Researcher: The target is a response regulatory domain-containing protein from Bacteroidota: MTKLFKFFLAICLIKKKIEMNIINNKLDKIDKTILIVDDNPDYLKEMEEVVGSFGFKTIIANGQKKAEEILEHTKPDLAIYDLVMEKDDSGFILSYRTKKKYPNLPIIMISAVTSKRGMTFSLDTKLEKQWIKADVFLPKGIRYDQLHREIEKLLKM

The starting nanobody, numbered sequentially, is: QVQLVESGGGLVQAGGSLRLSCAASGIISSINNMGWYRQAPGKERELVAGIFLIDGDLYYADSVKGRFTISRDNAKNTVYLQMNSLKPEDTAVYYCAAIRLSREFYRYWGQGTQVTVSS

Folding the sequences together gives this model.
């Protein structure tokens, strides 16, 4: 009984140490601000919490129009856009306009859209990237540890 | 539903010029971008010039900069490619493309027009 209690205490202390190391790594990134844009308020709240848990500051916008207003006065370090918002092309238009204003700002496009009719939605060469001004396309079902790695890769961390 | 019809291809001597035309018809109000691709035998299709319809901004591949000019006639829904100082390596089938950005990425192709540049 005493030995089992010490074992649980040791696991708890290890867990707290792991959490502190994660917090310290996030503090190294606190200078980075991520703009998150989606017209779904529940998803915005979830993404704000998730991306915040990675150690980034977050700015949220509930659509293309609000995001464009924010970008007039604020340059984030990275942006995450939903593909379909007010209109079916809102994410593409927002991405295009963002890159015109901030050519080097990394953009992650997140989409629930999957290939239909055998079409593959792919950015397979520089050719497709010239039309679509997003750096990375990710599905909305992506694991958050993978999202974290994609964000760090684009920020060159 | 978008239909694209190219014209203006042909045989020309090196150093010469050709003007390609692409007439767009159908449901074209949702088209975001238009451009010209080319494909030489045994090579992949490549984008050589493009127009972003939202603001009229242009794209050119490095291999054609200064020699090719893309333009648009909004009244006729027609896009042109003026090709000057043509080289044998410009020999290819040239395809007009229209891009619709929606829930999915759609690319519509014309049937292509042959451009042959003799040395």
């Amino acid at each position: 009984m005493t030995k089992l209690f010490k074992f649980f205490l040791a696991i708890c202390l290890i867990k707290k140490k792991i959490e502190m190391n994660i917090i310290n790594n996030k503090l190294d990134k606190i200078d980075k601000t991520i703009l998150i844009v989606d017209d779904n308020p529940d998803y915005l709240k979830e993404m704000e919490e998730v991306v915040g848990s990675f150690g980034f500051k977050t700015i949220i916008a509930n659509g293309q129009k609000k995001a464009e207003e924010i970008l007039e006065h604020t340059k984030p370090d990275l942006a995450i856009y939903d593909l379909v918002m007010e209109k079916d092309d809102s994410g593409f238009i927002l991405s295009y306009r963002t890159k015109k204003k901030y050519p080097n700002l990394p953009i992650i496009m997140i989409s629930a859209v999957t290939s239909k009719r055998g079409m593959t939605f792919s950015l397979d060469t520089k050719l497709e990237k010239q039309w679509i001004k997003a750096d990375v396309f990710l599905p909305k079902g992506i694991r958050y540890d993978q999202l974290h790695r994609e964000i760090e890769k684009l920020l060159k961390m | 539903q978008v239909q694209l019809v190219e014209s203006g291809g042909g045989l020309v001597q090196a150093g010469g010029s050709l003007r390609l035309s692409c007439a767009a018809s159908g449901i074209i109000s949702s088209i975001n971008n238009m451009g010209w691709y080319r494909q030489a035998p045994g090579k992949e299709r490549e984008l050589v010039a493009g127009i972003f319809l939202i603001d009229g901004d242009l794209y050119y591949a490095d291999s054609v900069k200064g020699r090719f000019t893309i333009s648009r006639d909004n009244a006729k829904n027609t896009v042109y490619l003026q090709m000057n100082s043509l080289k044998p390596e410009d020999t290819a089938v040239y395809y007009c493309a229209a891009i619709r950005l929606s829930r999915e990425f759609y690319r519509y192709w014309g049937q292509g027009t042959q451009v042959t540049v003799s040395s």

Modeller: All structures and binding effects here are computed, not measured.

Researcher: The first trial is Met34Arg/Phe105Tyr. In the binder, Met34 grazes the target's Trp131, while Phe105 in CDR3 packs against Glu128, Trp131 and Ile132. Is this variant predicted to retain less affinity than the parent sequence?

Modeller: Yes, it retains less. The pose shifts, and Tyr105 hydrogen-bonds to Glu128 but leaves Trp131 and Ile132. A hydroxyl may suit that hydrophobic patch poorly, though Arg34 could also be responsible.

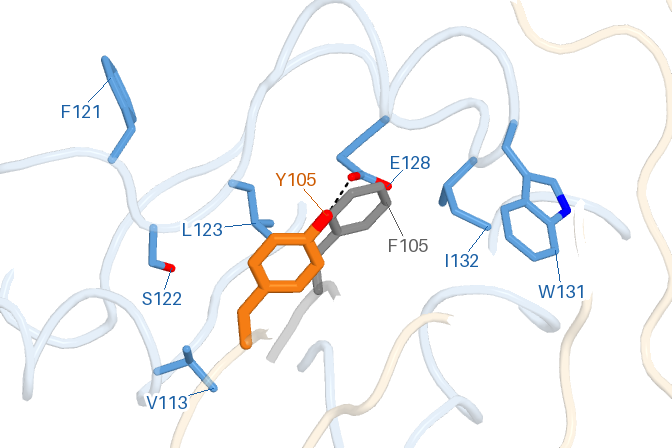
Phe105Tyr near the target's Glu128, Trp131 and Ile132, with the old side chain gray, the new one orange and target residues blue. These views use one predicted model apiece and draw its polar contacts as dashes; the text goes by what most predictions agree on, which may be fewer bonds.

Researcher: In CDR2, Phe52 rests on the target's Tyr96, Trp131 and Lys133, and Tyr59 on Gln130. CDR3's Arg103 forms a salt bridge with Asp88. How does Phe52Leu/Tyr59Phe/Arg103Ile look for binding?

Modeller: Poor; predicted binding deteriorates. Leu52 keeps only Tyr96, while Phe59 adds Trp131. Ile103 finds the target's Leu83 and Val113 but cannot pair with Asp88, a plausible cost.

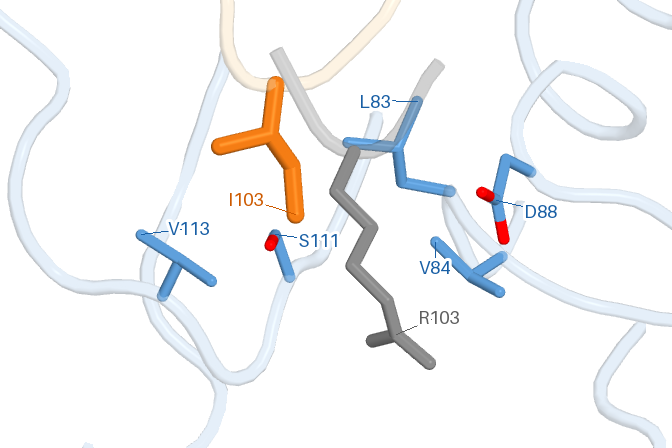
Arg103Ile with the target's Leu83, Asp88 and Val113.

Researcher: The binder's Gly50 brushes the target's Trp131, Ser102 skims Leu83, Asp88 and Phe92, and Glu104 contacts Val113. Is Gly50Phe/Ser102Gln/Glu104Ala a stronger binder, weaker or unchanged?

Modeller: Much weaker, by prediction, with no reliable pose to inspect. Position 50 may lack room for a ring, but the three effects are inseparable.

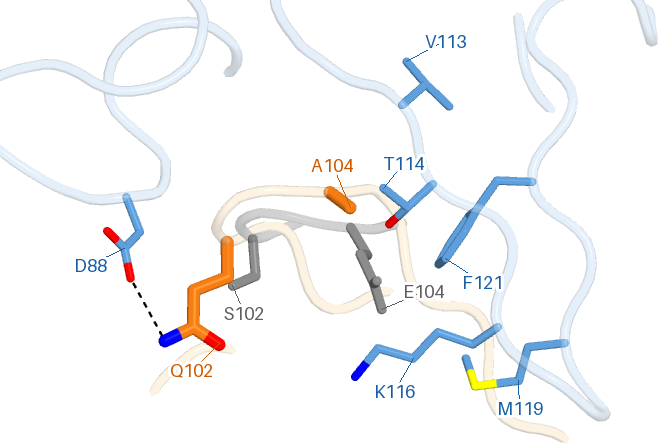
Glu104Ala and Ser102Gln with the target's Asp88, Val113 and Met119.

Researcher: Gly50Ser/Phe105Tyr/Tyr106Gln revisits two binder positions beside the target's Trp131 and replaces Tyr106, which has no steady contact. In what direction, if any, would binding move?

Modeller: Sharply downward in the prediction, and the placement is uncertain. Tyr105 already appeared in a weaker variant, so this does not establish that serine is too large at 50.

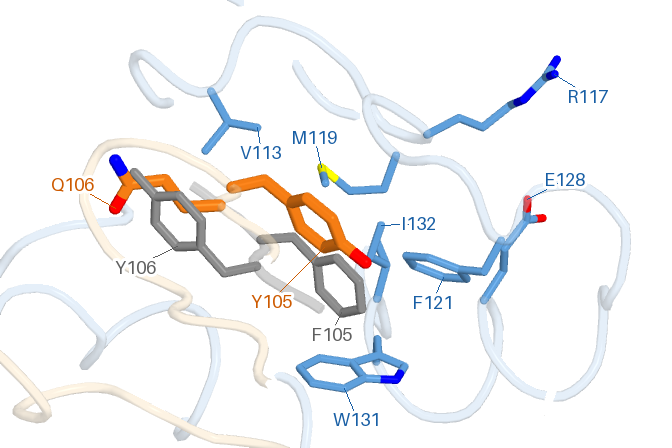
Phe105Tyr and Tyr106Gln with the target's Phe121, Glu128 and Trp131.

Researcher: Phe52Ile/Arg103Ser replaces the binder's ring on the target's Tyr96 and its charged partner for Asp88. Does it retain less affinity?

Modeller: Yes, far less is predicted, and no dependable pose emerges. Serine cannot form that salt bridge, which may contribute.

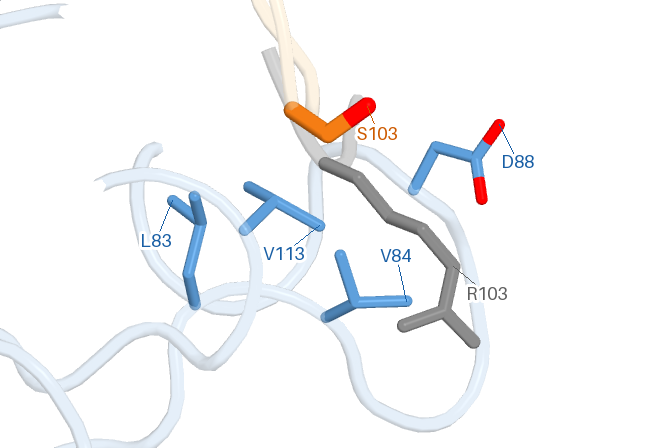
Arg103Ser with the target's Val84 and Asp88.

Researcher: How does Phe52Val/Ile54Leu/Glu104Asp look? Besides the binder's Phe52 on the target's Tyr96, Trp131 and Lys133, it changes Ile54, which touches Ile93 and Tyr96, and Glu104, on Val113.

Modeller: Promising: modelled binding improves, and this becomes the parent sequence. Val52 and Leu54 both contact Tyr96, and Asp104 stays on Val113. The pose shifts, letting the binder's Asn33 hydrogen-bond to the Trp131 backbone and Tyr37 to Glu128. Smaller side chains may permit better seating, though no substitution earns individual credit. Evidently position 52 need not be aromatic.

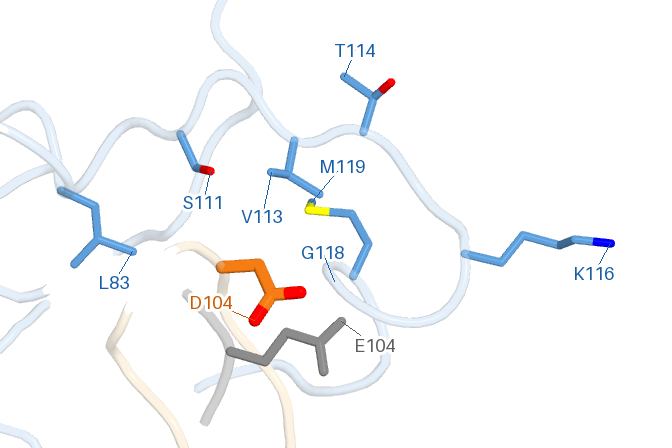
Glu104Asp with the target's Val113, Lys116 and Gly118.

Researcher: In CDR3, Asp104 sits on the target's Val113, while Arg107 contacts Phe121, hydrogen-bonds to the Ser122 backbone and pairs with Glu128. Where does Asp104Met/Arg107Gln fall: stronger, weaker or unchanged?

Modeller: Far weaker, as computed. Met104 reaches the target's Met119, but Gln107 holds no lasting contact. Losing arginine's charge and reach is a likely contributor.

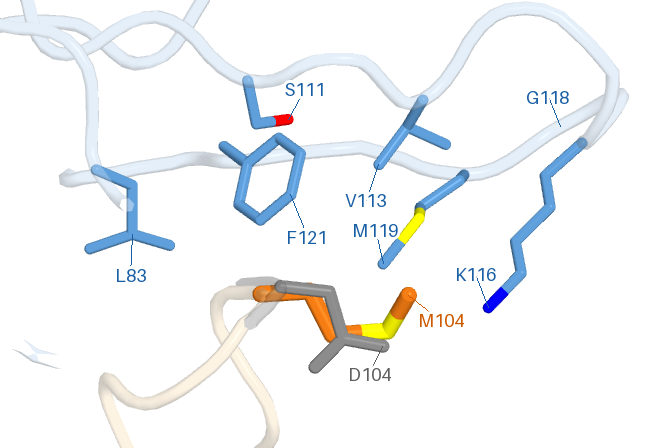
Asp104Met with the target's Val113 and Met119.

Researcher: The binder's Tyr59 now lies against the target's Gln130 and Trp131 and hydrogen-bonds to Lys133. Which way would Tyr59Leu move binding?

Modeller: Upward, by prediction, so it joins the parent sequence. Leu59 gives up the hydrogen bond, keeps Gln130 and Trp131, and adds Leu127. Nonpolar packing on this helix seems worth more than the polar link. The backbone of the binder's Phe105 also gains a hydrogen bond to Thr120.

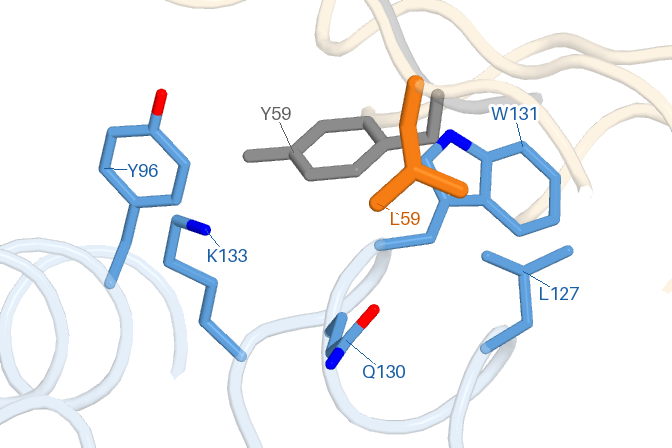
Tyr59Leu with the target's Leu127, Gln130, Trp131 and Lys133.

Researcher: CDR3's Ser102 only grazes the target's Leu83, Asp88 and Asp89. Does Ser102Ala retain less affinity?

Modeller: Yes, less is expected. Ala102 packs against both aspartates, but the binder's Phe105 and Tyr106 lose contacts with the target's Thr120. Serine may suit the acidic surroundings or help shape the loop.

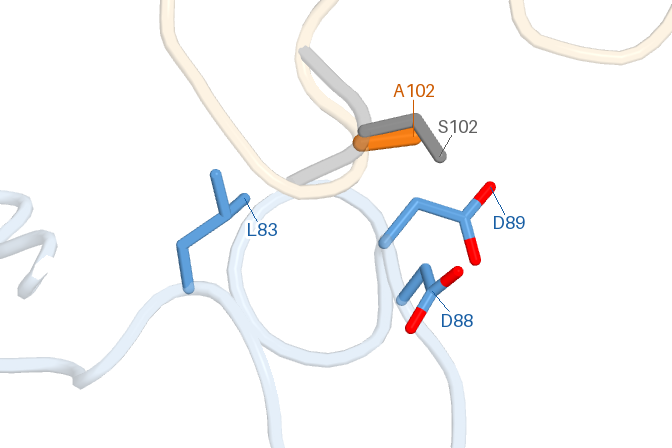
Ser102Ala with the target's Leu83, Asp88 and Asp89.

Researcher: The binder's Gly50 borders the target's Trp131, Asp57 bonds to Tyr96 and Lys100, and Leu101 nestles against Phe92, Ile132 and Phe137. How does Gly50Pro/Asp57Asn/Leu101Ile look?

Modeller: Very poor; predicted binding collapses, leaving no trustworthy pose. Every Gly50 replacement has fared this way, suggesting that glycine's size or flexibility matters, although each came with other substitutions.

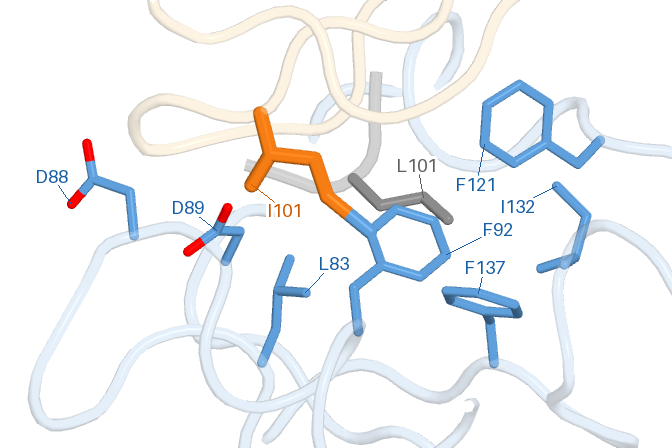
Leu101Ile with the target's Phe92, Ile132 and Phe137.

Researcher: CDR2's Asp55 hydrogen-bonds to the target's Tyr96 and pairs with Lys100. CDR3's Ile99 touches Phe121, Trp131 and Ile132. Is Asp55Leu/Ile99Phe stronger, weaker or unchanged?

Modeller: A much weaker binder is predicted. Leu55 still touches Tyr96 but forfeits both polar bonds, a probable penalty. Phe99 gains no partners for its extra bulk.

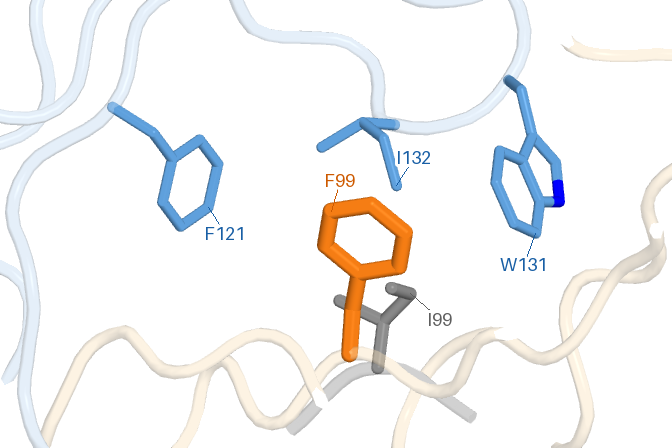
Ile99Phe with the target's Phe121, Trp131 and Ile132.

Researcher: CDR1's Ile28 has no steady contact, while CDR3's Tyr106 rests on the target's Thr120 and hydrogen-bonds to it through its backbone. Where would Ile28Thr/Tyr106Leu move binding?

Modeller: Upward in the model, and both enter the parent sequence. Thr28 also lacks steady contact, while Leu106 packs on the target's Gly118 and Thr120. The binder's Asp104 now touches Gly118, and Phe105 forms a backbone hydrogen bond with it. CDR3 may fit this stretch better, though Thr28 could help indirectly.

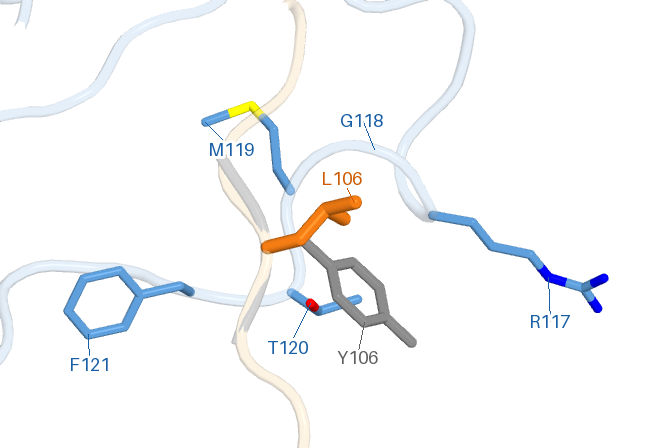
Tyr106Leu with the target's Gly118, Met119 and Thr120.

Researcher: The binder's Asn32 hydrogen-bonds to the target's Asp89 and touches Phe92, Asp57 bonds to Tyr96, and Leu106 covers Gly118 and Thr120. Does Asn32Trp/Asp57Arg/Leu106His retain less affinity?

Modeller: Yes, much less, according to the prediction. Trp32 loses steady contact, His106 merely brushes Phe121, and Arg57 sits near the target's Lys133. Lost contacts and repulsion between positive charges probably combine.

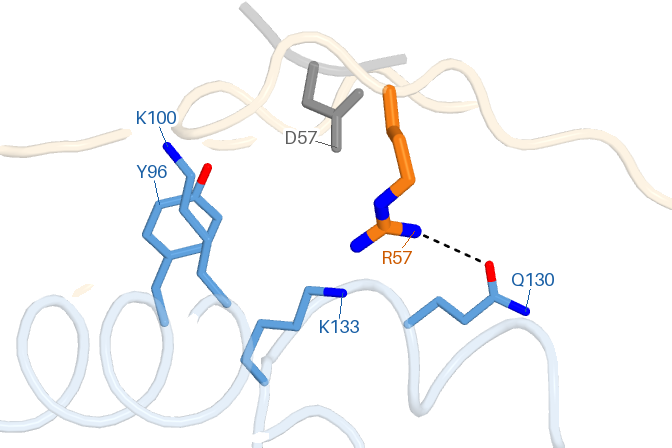
Asp57Arg with the target's Tyr96, Lys100 and Lys133.

Researcher: The binder's Ile99 now touches the target's Phe121 and Trp131, and Arg107 engages Thr120, Phe121 and Glu128. How does Ile99Phe/Arg107Phe look?

Modeller: Very poor; computed binding deteriorates steeply. Phe99 keeps only Trp131, and Phe107 disengages. As with glutamine at 107, the missing salt bridge is a suspect.

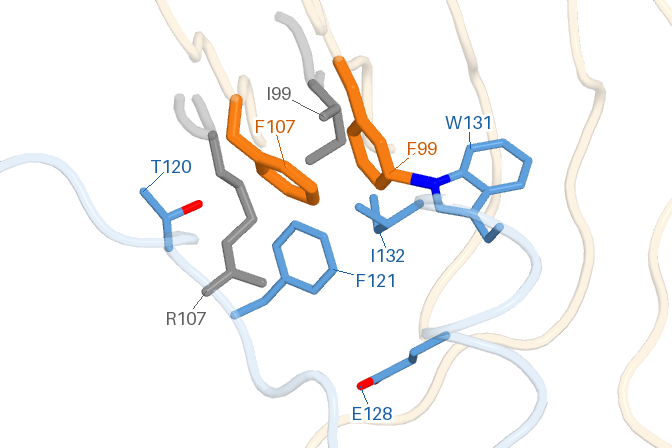
Arg107Phe and Ile99Phe with the target's Phe121, Glu128 and Trp131.

Researcher: The binder's Ile51 hydrogen-bonds through its backbone to the target's Trp131, which Ile99 also touches. Is Ile51Trp/Ile99Trp stronger, weaker or unchanged?

Modeller: Far weaker in the prediction, without a credible pose. Crowding is plausible, since every variant with an aromatic at 99 fares badly, though none isolates it.

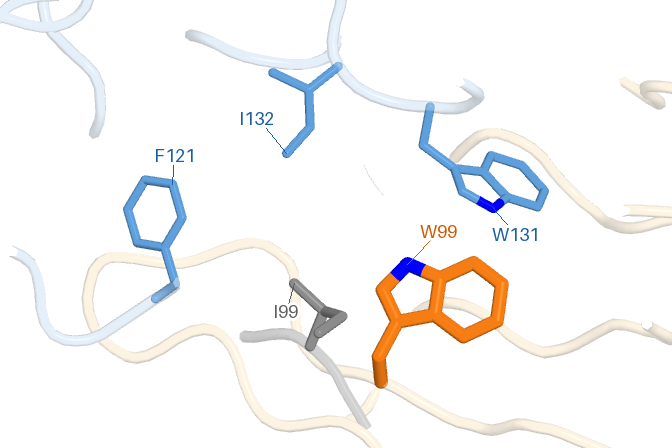
Ile99Trp with the target's Phe121, Trp131 and Ile132.

Researcher: The binder's Leu59 packs on the target's Leu127, Gln130 and Trp131. Arg103 touches Val84, pairs with Asp88 and makes backbone-mediated hydrogen bonds with Asp88 and Ser111. Which way would Leu59Tyr/Arg103Ser move binding?

Modeller: Steeply downward, as modelled. Tyr59 regains Lys133 but loses Leu127, reversing an earlier gain. Ser103 keeps only glancing contacts, so both substitutions probably hurt.

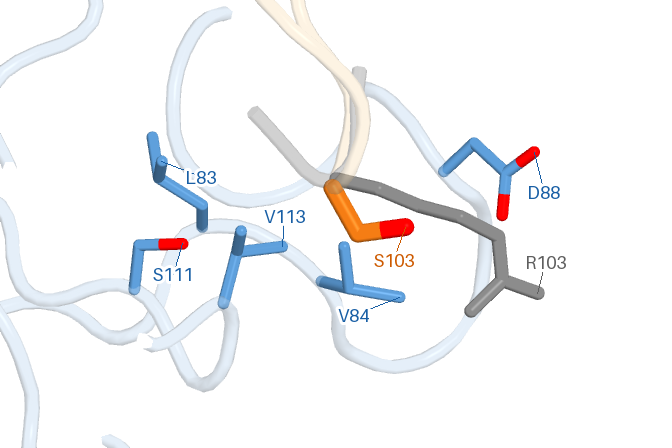
Arg103Ser with the target's Val84, Asp88 and Ser111.

Researcher: Which design is best overall?

Modeller: The one carrying Ile28Thr/Phe52Val/Ile54Leu/Tyr59Leu/Glu104Asp/Tyr106Leu. It is predicted to bind far better than the start, with a confidently modelled interface: QVQLVESGGGLVQAGGSLRLSCAASGITSSINNMGWYRQAPGKERELVAGIVLLDGDLLYADSVKGRFTISRDNAKNTVYLQMNSLKPEDTAVYYCAAIRLSRDFLRYWGQGTQVTVSS

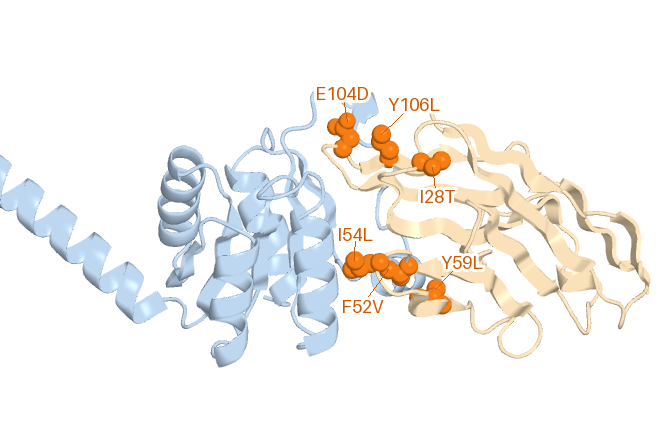
The whole final complex, with the target pale blue, the binder pale orange and side chains that differ from the start as orange spheres.

Researcher: What does this target want from a binder?

Modeller: The predictions favor hydrophobic packing flanked by matched charges. In CDR3, Ile99 meets the target's Phe121 and Trp131, Leu101 meets Phe92, Ile132 and Phe137, and Phe105 settles among Leu83, Met109, Val113 and Met119, its backbone bonding to Gly118, Thr120 and Phe121. Aliphatic side chains suit binder positions 52, 54, 59 and 106, with the clearest evidence for Leu59.

They also favor keeping the binder's Arg103 opposite the target's Asp88, Arg107 opposite Glu128, Asp55 and Asp57 by Tyr96 and Lys100, Asn32 by Asp89, and serine at 102. They argue against replacing the binder's Gly50 or introducing aromatics at 99, tyrosine at 105 or a positive charge at 57, although those warnings all rest on combined substitutions.